Student: The residue that catches my eye here is a tryptophan on a helix of the target, with a phenylalanine and proline loop close by in the same site. The target is an AlpA family phage regulatory protein from Pseudomonadota, possibly one domain of it, and the binder is a nanobody. Here are the sequences we start from.
Target: MKNETELEKYIRPAQLVKERFVPFSAPTLWRKVKDGNFPKPLKINGITAWPLSVIRAWQQQVSGGAEQEAA
Starting binder: QVQLQESGGGLVQAGGSLRLSCAASGRTSSLETMGWFRQAPGKEREFVATILLDLGVAYYTDSVKGRFTISRDNAKNTVYLQMNSLKPDDTAVYYCAAANNLVFNEENESYYDYWGQGTQVTVSS

Here is the predicted structure of the unmutated complex.
């Protein structure tokens, strides 16, 4: 858990996929955003990015109800 | 289980400001998302703003970006909507909404578990 005074990290779309923050491809990422199944990005000084804390919260929410089954 | 009470509505001239409040009571410890919707006469209710309570991350509909600011005071279980540069088109009943989960499809009303009764905002020209 980050403390209240730490700056938020922002993850750009290419980094989100390339560094495996999500288990799906870039086309699937944008489909999920469009469908409301992944958080919408923010615009930070014109740059599209997600706060890392939002990505972590999404991961927790999908895994918190997740089954312990092989994919 | 959770009750939402809006306040701060009223009549204001175009260009003016209002601050709406929504206080949550009851079993509020599990709330993760709160936000605002509005319904103008003869129109469908539409998303205005939402905030992820623990994260402090806010999302806005395009027509209010730069004019409205949602904020929260988690100690008081209250969210606020600061509305600046008001236009006649902002005239509507404003509803507070809340959810026990993080809502990432923020404009879809079905993801919100609790709703207030609404507060009227009227912007005169």
């Amino acid at each position: 858990m980050k403390n209240e005074t730490e700056l938020e990290k922002y993850i750009r779309p290419a980094q989100l996929v390339k560094e495996r923050f999500v288990p799906f491809s870039a086309p699937t990422l944008w489909r999920k955003v469009k469908d409301g199944n992944f958080p919408k990005p923010l615009k930070i000084n014109g740059i599209t990015a997600w706060p890392l804390s939002v990505i972590r919260a999404w991961q927790q929410q999908v895994s918190g109800g997740a089954e312990q089954e092989a994919a | 289980q959770v009750q939402l009470q809006e306040s701060g509505g009223g009549l204001v001239q175009a260009g003016g400001s209002l601050r709406l409040s929504c206080a949550a009571s009851g079993r509020t410890s599990s709330l993760e998302t709160m936000g605002w919707f509005r319904q103008a006469p003869g129109k469908e209710r539409e998303f205005v703003a939402t905030i992820l309570l623990d994260l402090g991350v806010a999302y806005y509909t395009d027509s209010v970006k730069g004019r409205f600011t949602i904020s929260r005071d988690n100690a008081k279980n209250t969210v606020y909507l600061q509305m600046n540069s008001l236009k006649p088109d902002d005239t509507a009943v404003y509803y507070c909404a809340a959810a026990n989960n993080l809502v990432f499809n923020e404009e879809n009303e079905s993801y919100y578990d609790y709703w207030g009764q609404g507060t009227q905002v009227t912007v005169s020209s």

Tutor: That tryptophan is the target's Trp58. In the starting model, the binder's Phe104, in CDR3, rests against it and against target Pro39. CDR3 also places Leu102 by target Ala57 and Glu106 by target Lys40, while CDR2 supplies Leu55, Val57 and Tyr59. Residues are counted straight along each chain, not by an antibody scheme. Both the structures and the verdicts on binding come from a computer model judging predicted interfaces; nothing here is measured.

Student: The first step has two CDR2 mutations, tyrosine in place of Leu52 and valine in place of Leu53. Should I prioritize the pair when choosing which binders to make?

Tutor: Yes, prioritize it; predicted binding rises, and both mutations enter the template. Leu52 only grazes target Val54, whereas Tyr52 makes a proper contact with it. Position 53 has no steady contact before or after. Tyrosine's larger ring probably covers more of the valine, though the pair is tested only together.

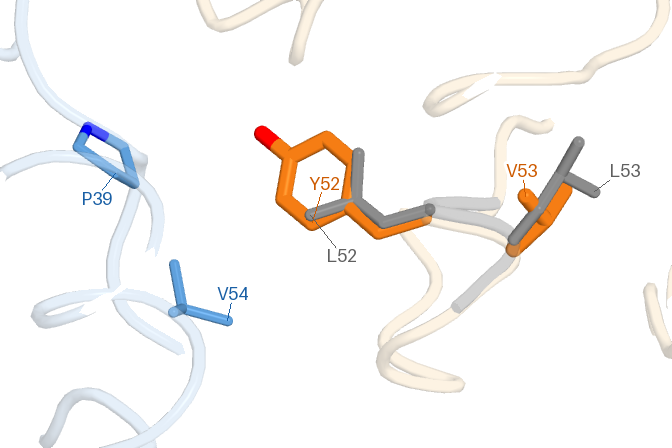
Tyrosine in place of Leu52 and valine in place of Leu53, near target Pro39 and Val54; old side chains are gray, new ones orange and the target's residues blue. Throughout, dashed lines are the polar contacts of just the one model drawn; the discussion ignores those that don't recur across predictions.

Student: Next, glycine in place of Tyr52. Would one anticipate this variant to bind the target less well than the template?

Tutor: Yes, much weaker binding is anticipated by the model, so Tyr52 stays. Tyr52 touches target Val54; for the glycine variant, the model finds no dependable placement on the target. Glycine has no side chain to offer that valine, which is a likely reason, as this is the only change.

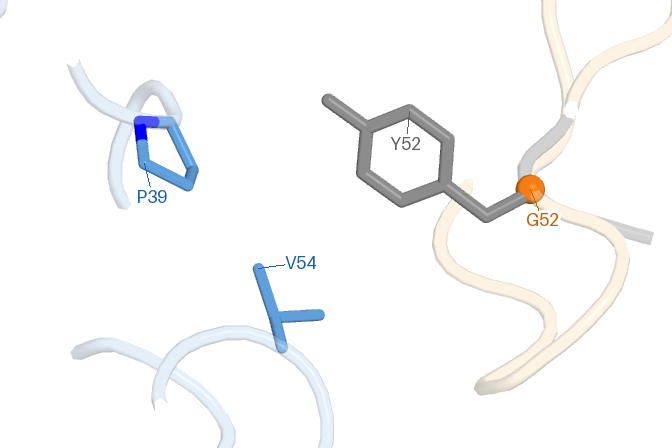
Glycine in place of Tyr52, laid onto the earlier design's pose, near target Pro39 and Val54.

Student: This step combines tryptophan in place of Ala58 in CDR2 with tyrosine in place of Leu102 and methionine in place of Glu107 in CDR3. Is it an upgrade?

Tutor: No, a steep downgrade by prediction; the template is kept. Ala58 lightly brushes target Leu42, and Glu107 does the same to Lys40. Leu102 matters more, lying against Ala57 while its backbone hydrogen-bonds to Gln61. The variant's docking is too uncertain to read new contacts. Added bulk at 58 and 102 may not fit, but the three can't be separated.

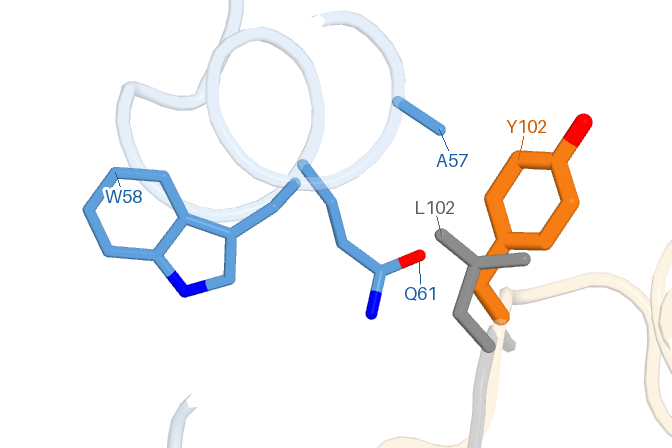
Tyrosine in place of Leu102, near target Ala57, Trp58 and Gln61.

Student: Now methionine in place of Tyr52 and phenylalanine in place of Leu55, both in CDR2. Does the pair tend to improve or spoil binding?

Tutor: It tends to spoil it, badly, according to the model, and neither is carried forward. Tyr52 contacts target Val54, and Leu55 contacts Ser53 and Val54. Once both change, no trustworthy arrangement emerges. Phenylalanine may be too large beside small Ser53, but the loss could equally come from methionine.

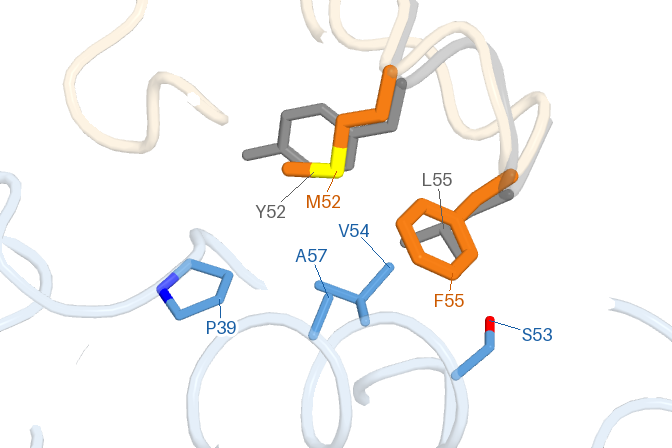
Phenylalanine in place of Leu55 and methionine in place of Tyr52, near target Pro39, Ser53, Val54 and Ala57.

Student: Three mutations this time: valine in place of Tyr52, leucine in place of Ala58 and tryptophan in place of Phe104. Should I prioritize them?

Tutor: No, deprioritize them; predicted binding falls sharply, and the template stands. Its Phe104 touches a whole stretch of target, Gly36 through Pro39, plus Trp58. The variant gives no reliable pose, so what replaces those contacts is unknown. Tryptophan is bulkier than phenylalanine and may not fit there, though any of the three could be at fault.

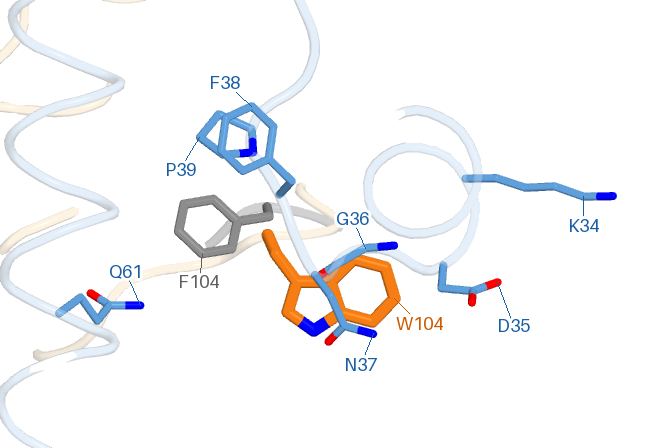
Tryptophan in place of Phe104, laid onto the earlier design's pose, near target Lys34 to Pro39 and Gln61.

Student: A single CDR3 mutation follows, isoleucine in place of Glu106. Would one anticipate weaker binding than the template's?

Tutor: No; one would anticipate better binding from the model, and Ile106 joins the template. Glu106 both touches target Lys40 and forms a salt bridge with it. Ile106 loses the salt bridge but keeps the contact. Perhaps the charged pair pays too much for shedding water, a cost that a greasy side chain avoids.

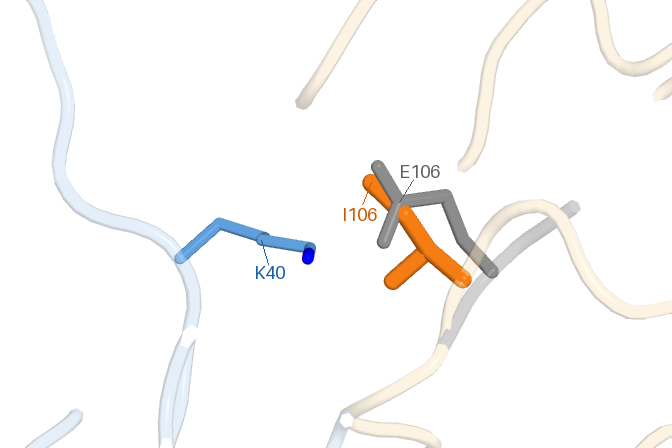
Isoleucine in place of Glu106, near target Lys40.

Student: Next come phenylalanine in place of Leu55, lysine in place of Tyr59 and glutamate in place of Phe104. Is the set an upgrade?

Tutor: No, it is predicted to be a major downgrade and is dropped. Leu55 sits on target Ser53 and Val54. Tyr59 touches Lys40 and Leu42, and its side chain hydrogen-bonds to Lys40's backbone. Phe104 meets Phe38, Pro39 and Trp58. None of this can be traced in the variant, whose pose is unsettled. A negative charge among those greasy residues is a plausible culprit, but not an isolated one.

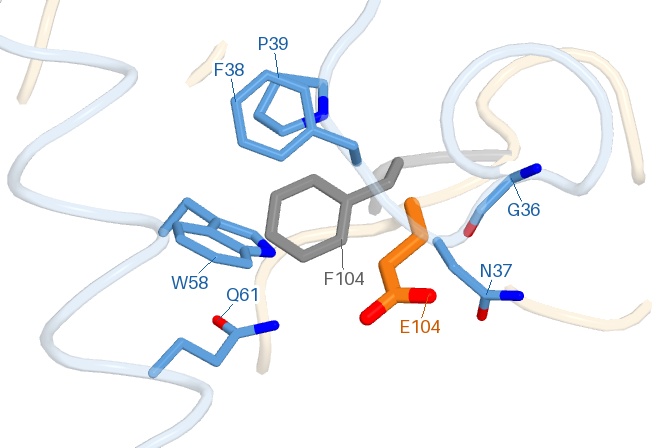
Glutamate in place of Phe104, laid onto the earlier design's pose, near target Gly36 to Pro39, Trp58 and Gln61.

Student: What about isoleucine in place of Leu102, alone? Does it tend to improve or spoil binding?

Tutor: It tends to spoil it in the model, though less drastically than the previous set, and Leu102 remains. The backbone hydrogen bond to target Gln61 survives, but the side chain's contact with Ala57 goes. Elsewhere, Val57 loses Leu42 and Phe104 loses Phe38. Isoleucine is just as greasy, so its different branching may be what fits poorly.

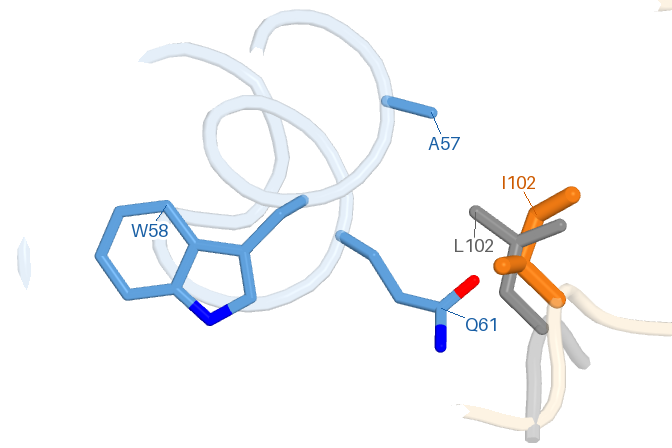
Isoleucine in place of Leu102, near target Ala57, Trp58 and Gln61.

Student: Arginine in place of Tyr59 comes with glycine in place of Asn101. Should I prioritize this pair?

Tutor: No, deprioritize it; predicted binding drops a long way, and the template is unchanged. Tyr59 is the bigger contributor, touching target Lys40 and Leu42 and hydrogen-bonding to Lys40's backbone. Asn101 merely skims Gln61. The model can't place the variant with confidence. Arginine near Lys40 sets positive against positive, a possible reason, though glycine may share the blame.

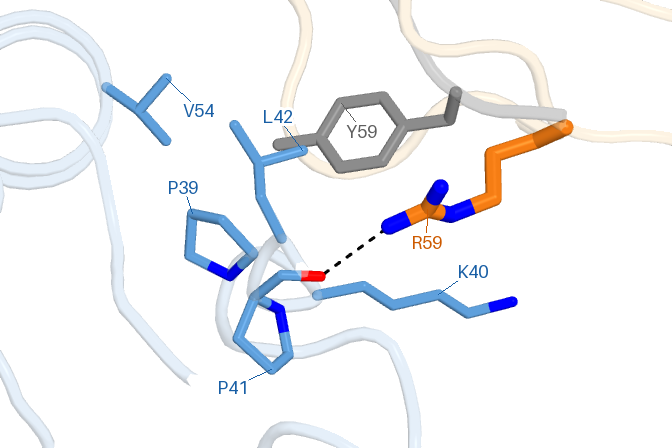
Arginine in place of Tyr59, near target Pro39 to Leu42 and Val54.

Student: Then isoleucine in place of Tyr59 and valine in place of Phe104. Would one anticipate weaker binding than the template's?

Tutor: Yes, far weaker binding is anticipated computationally, and both are left out. The same Tyr59 contacts are at stake, along with those of Phe104 to target Phe38, Pro39 and Trp58. Again no firm pose results. Both replacements are greasy but lack an aromatic ring, which suggests that greasiness alone isn't enough. Which one hurts more is unknown.

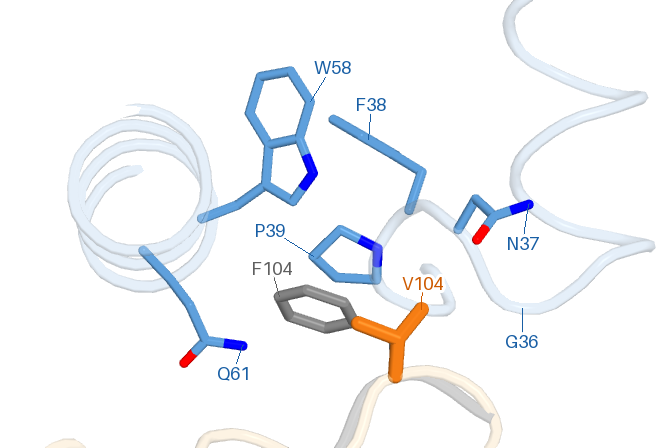
Valine in place of Phe104, laid onto the earlier design's pose, near target Gly36 to Pro39, Trp58 and Gln61.

Student: Here are glutamine in place of Leu55, alanine in place of Val57 and glutamine in place of Leu102. Is this an upgrade?

Tutor: No, a severe downgrade by prediction; nothing is carried forward. Leu55 covers target Ser53 and Val54, Val57 reaches Leu42, Pro51 and Val54, and Leu102 meets Ala57. The variant's binding mode is left unresolved. All three mutations give up greasy surface, which probably hurts, but their shares can't be told apart.

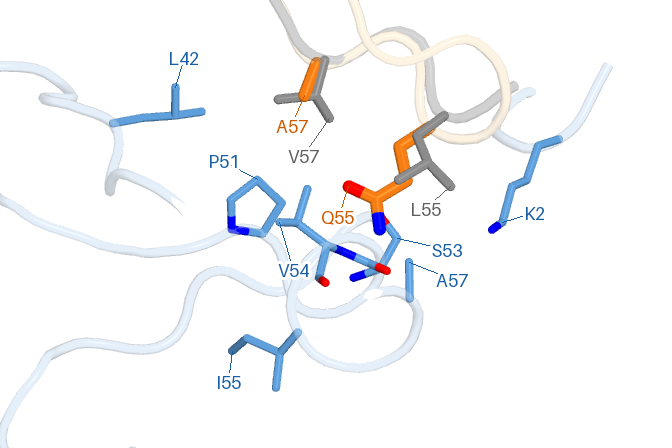
Alanine in place of Val57 and glutamine in place of Leu55, near target Lys2, Leu42, Pro51, Ser53 to Ile55 and Ala57.

Student: This step puts lysine in place of Glu32 in CDR1, valine in place of Leu55 and lysine in place of Asp113 in CDR3. Does the set tend to improve or spoil binding?

Tutor: It tends to improve it, the model says, and all three enter the template. Val55 keeps target Ser53 but gives up Val54. Glu32 loses only a faint touch on Gln61, and position 113 has no steady contact either way. Meanwhile Leu102 gains Gln61, Phe104 gains Asn37, and Asn105 loses Gly36. These mixed changes don't show which mutation helps.

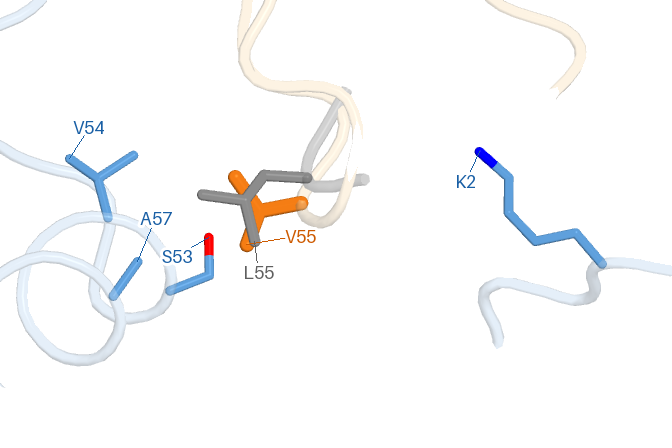
Valine in place of Leu55, near target Lys2, Ser53, Val54 and Ala57.

Student: Now asparagine in place of Ser29, glycine in place of Ser30 and threonine in place of Leu102. Should I prioritize this one?

Tutor: No, deprioritize it; predicted binding falls heavily, and the template holds. The CDR1 positions, 29 and 30, have no steady contact before or after. Leu102's side chain touches target Ala57 and Gln61; Thr102's touches neither, though its backbone hydrogen-bonds to Gln61 and Gln68. Asn105 regains Gly36. Threonine's smaller, more polar side chain is the likelier weakness, though not proven alone.

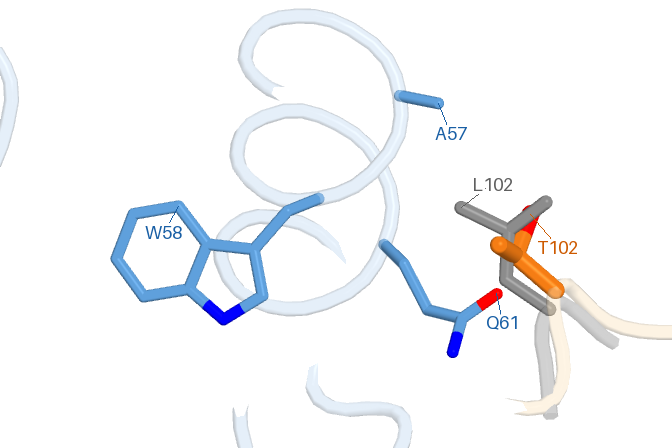
Threonine in place of Leu102, near target Ala57, Trp58 and Gln61.

Student: Leucine in place of Ser29 is paired with isoleucine in place of Leu102. Would one anticipate weaker binding than the template's?

Tutor: Yes, weaker binding is anticipated in the model, so neither is adopted. Yet Ile102 keeps everything Leu102 has: target Ala57, Gln61 and the backbone hydrogen bond. Position 29 still touches nothing steadily. The contacts don't explain this drop.

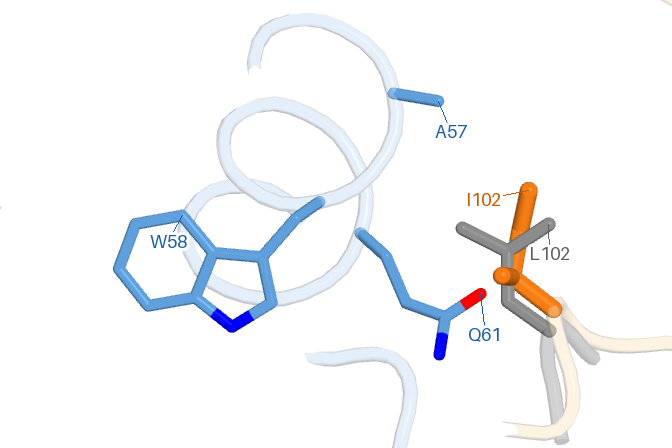
Isoleucine in place of Leu102, near target Ala57, Trp58 and Gln61.

Student: Next, phenylalanine in place of Val55, glutamate in place of Ile106 and arginine in place of Glu109 in CDR3. Is it an upgrade?

Tutor: No, a large downgrade is predicted, and the template stays. On paper the contacts look richer: Phe55 adds target Ala57 to Ser53, Glu106 restores the salt bridge with Lys40, and Asn105 reaches Gly36. Only Leu102's contact with Gln61 disappears, and position 109 touches nothing steadily. The contact list doesn't account for the result.

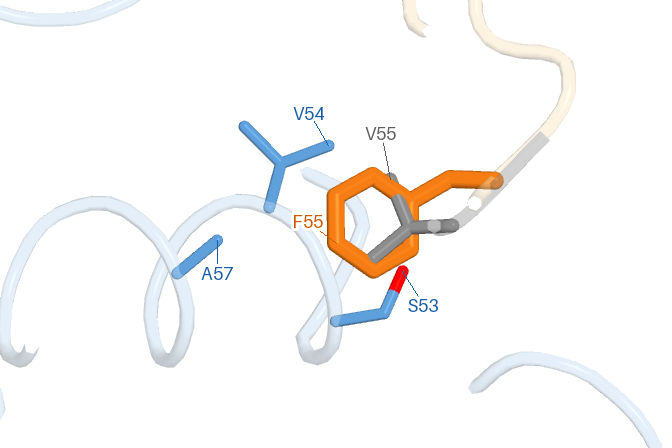
Phenylalanine in place of Val55, near target Ser53, Val54 and Ala57.

Student: Proline in place of Ile106, by itself: does it tend to improve or spoil binding?

Tutor: It tends to spoil it, by the model's reckoning, and Ile106 is retained. Both residues touch target Lys40, so the contacts are no guide. Proline is also greasy, but its rigid ring may not suit this loop.

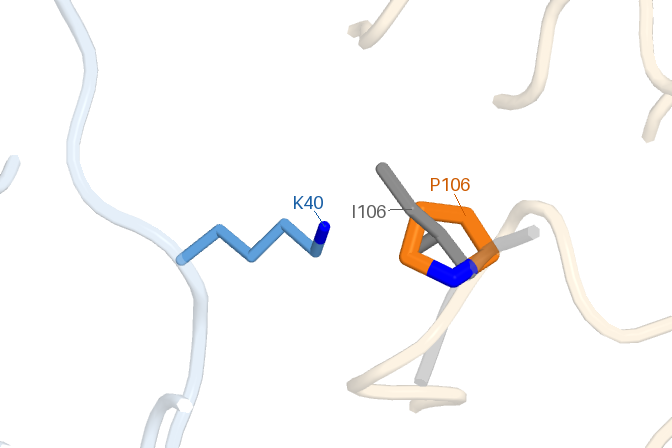
Proline in place of Ile106, near target Lys40.

Student: Leucine in place of Tyr52 now joins glutamate in place of Ile106. Should I prioritize the pair?

Tutor: No, deprioritize it; predicted binding falls steeply, and the template keeps both residues. Leu52 loses the contact with target Val54, and Phe104 loses Gly36 and Asn37. In return, Glu106 and Glu107 both form salt bridges with Lys40, and Asn105 gains Gly36. The added charge pairing apparently doesn't repay the lost packing, though the two mutations remain entangled.

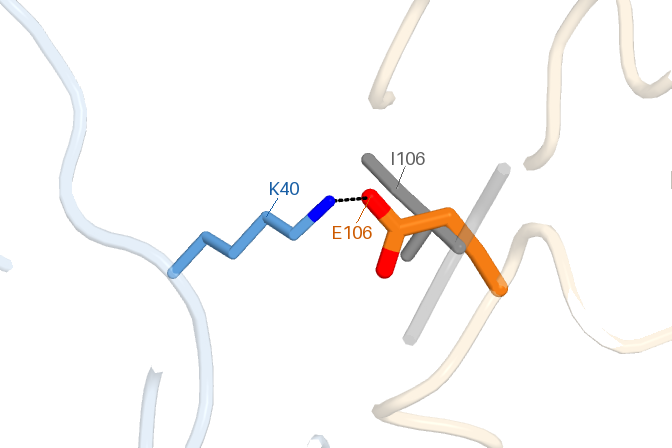
Glutamate in place of Ile106, near target Lys40.

Student: Asparagine in place of Ser29 and tryptophan in place of Leu102 come together. Would one anticipate weaker binding than the template's?

Tutor: Yes, weaker binding is anticipated by the model, and the pair is set aside. Trp102 keeps target Ala57, Gln61 and the backbone hydrogen bond, while position 29 stays out of contact. But Phe104 loses Gly36 and Asn37, as Asn105 gains Gly36. Tryptophan's size may disturb its neighbors.

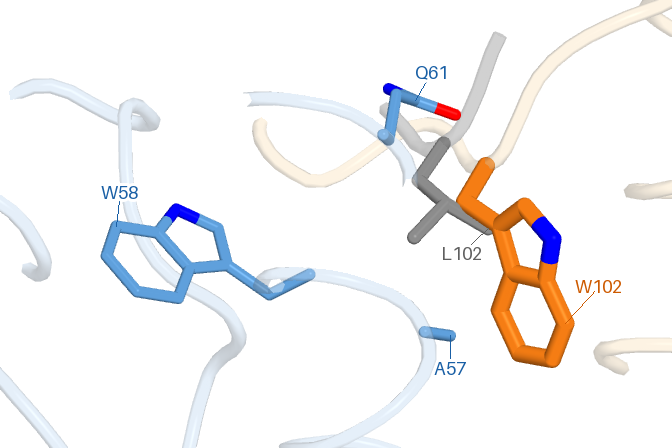
Tryptophan in place of Leu102, near target Ala57, Trp58 and Gln61.

Student: And lysine in place of Arg27, threonine in place of Ser30 and histidine in place of Phe104? Is that an upgrade?

Tutor: No, a downgrade by prediction, and the template remains. His104 still touches target Gly36 through Pro39 but loses Trp58. Positions 27 and 30, in CDR1, have no steady contact either way. Histidine is aromatic but more polar, so it probably suits a greasy tryptophan less well.

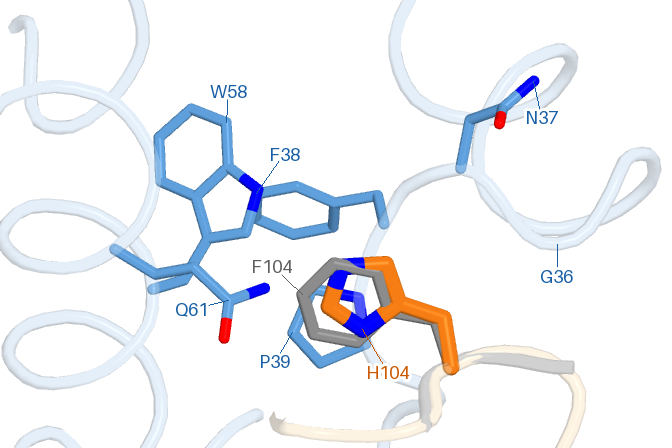
Histidine in place of Phe104, near target Gly36 to Pro39, Trp58 and Gln61.

Student: So which design comes out on top?

Tutor: The template from the step that brought in Lys32, Val55 and Lys113, which also carries Tyr52, Val53 and Ile106. It is predicted to bind far better than the starting design, with a confidently modelled interface.
Final binder: QVQLQESGGGLVQAGGSLRLSCAASGRTSSLKTMGWFRQAPGKEREFVATIYVDVGVAYYTDSVKGRFTISRDNAKNTVYLQMNSLKPDDTAVYYCAAANNLVFNIENESYYKYWGQGTQVTVSS

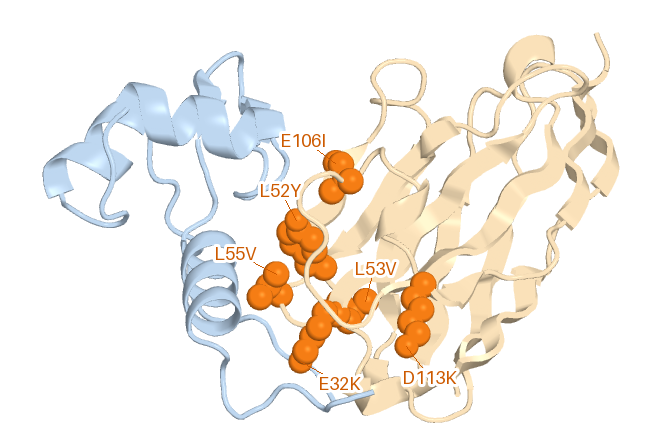
The whole final complex, with the target pale blue, the binder pale orange and side chains that differ from the start as orange spheres.

Student: What does this target want from a binder, then?

Tutor: The predictions favor a mostly greasy, aromatic surface. At 104, keep phenylalanine against target Trp58 and the Gly36 to Pro39 loop; tryptophan, valine, glutamate and histidine all sit in losing sets. At 102, leucine is preferred beside Ala57 and Gln61, and even isoleucine alone does worse. At 52, tyrosine covers Val54; glycine alone fails, and the smaller or more flexible greasy residues fail in company.

Tyr59 serves Lys40 and Leu42 with both ring and hydrogen bond, and no set replacing it succeeds. At 106, isoleucine beats glutamate over Lys40, so a salt bridge isn't automatically a gain, and proline is best avoided. The evidence is softer at 55, where valine arrives with two lysines and phenylalanine loses only in mixed sets, and at 57, where valine's one replacement, alanine, is also part of a set. How much Lys32 and Lys113 contribute remains open.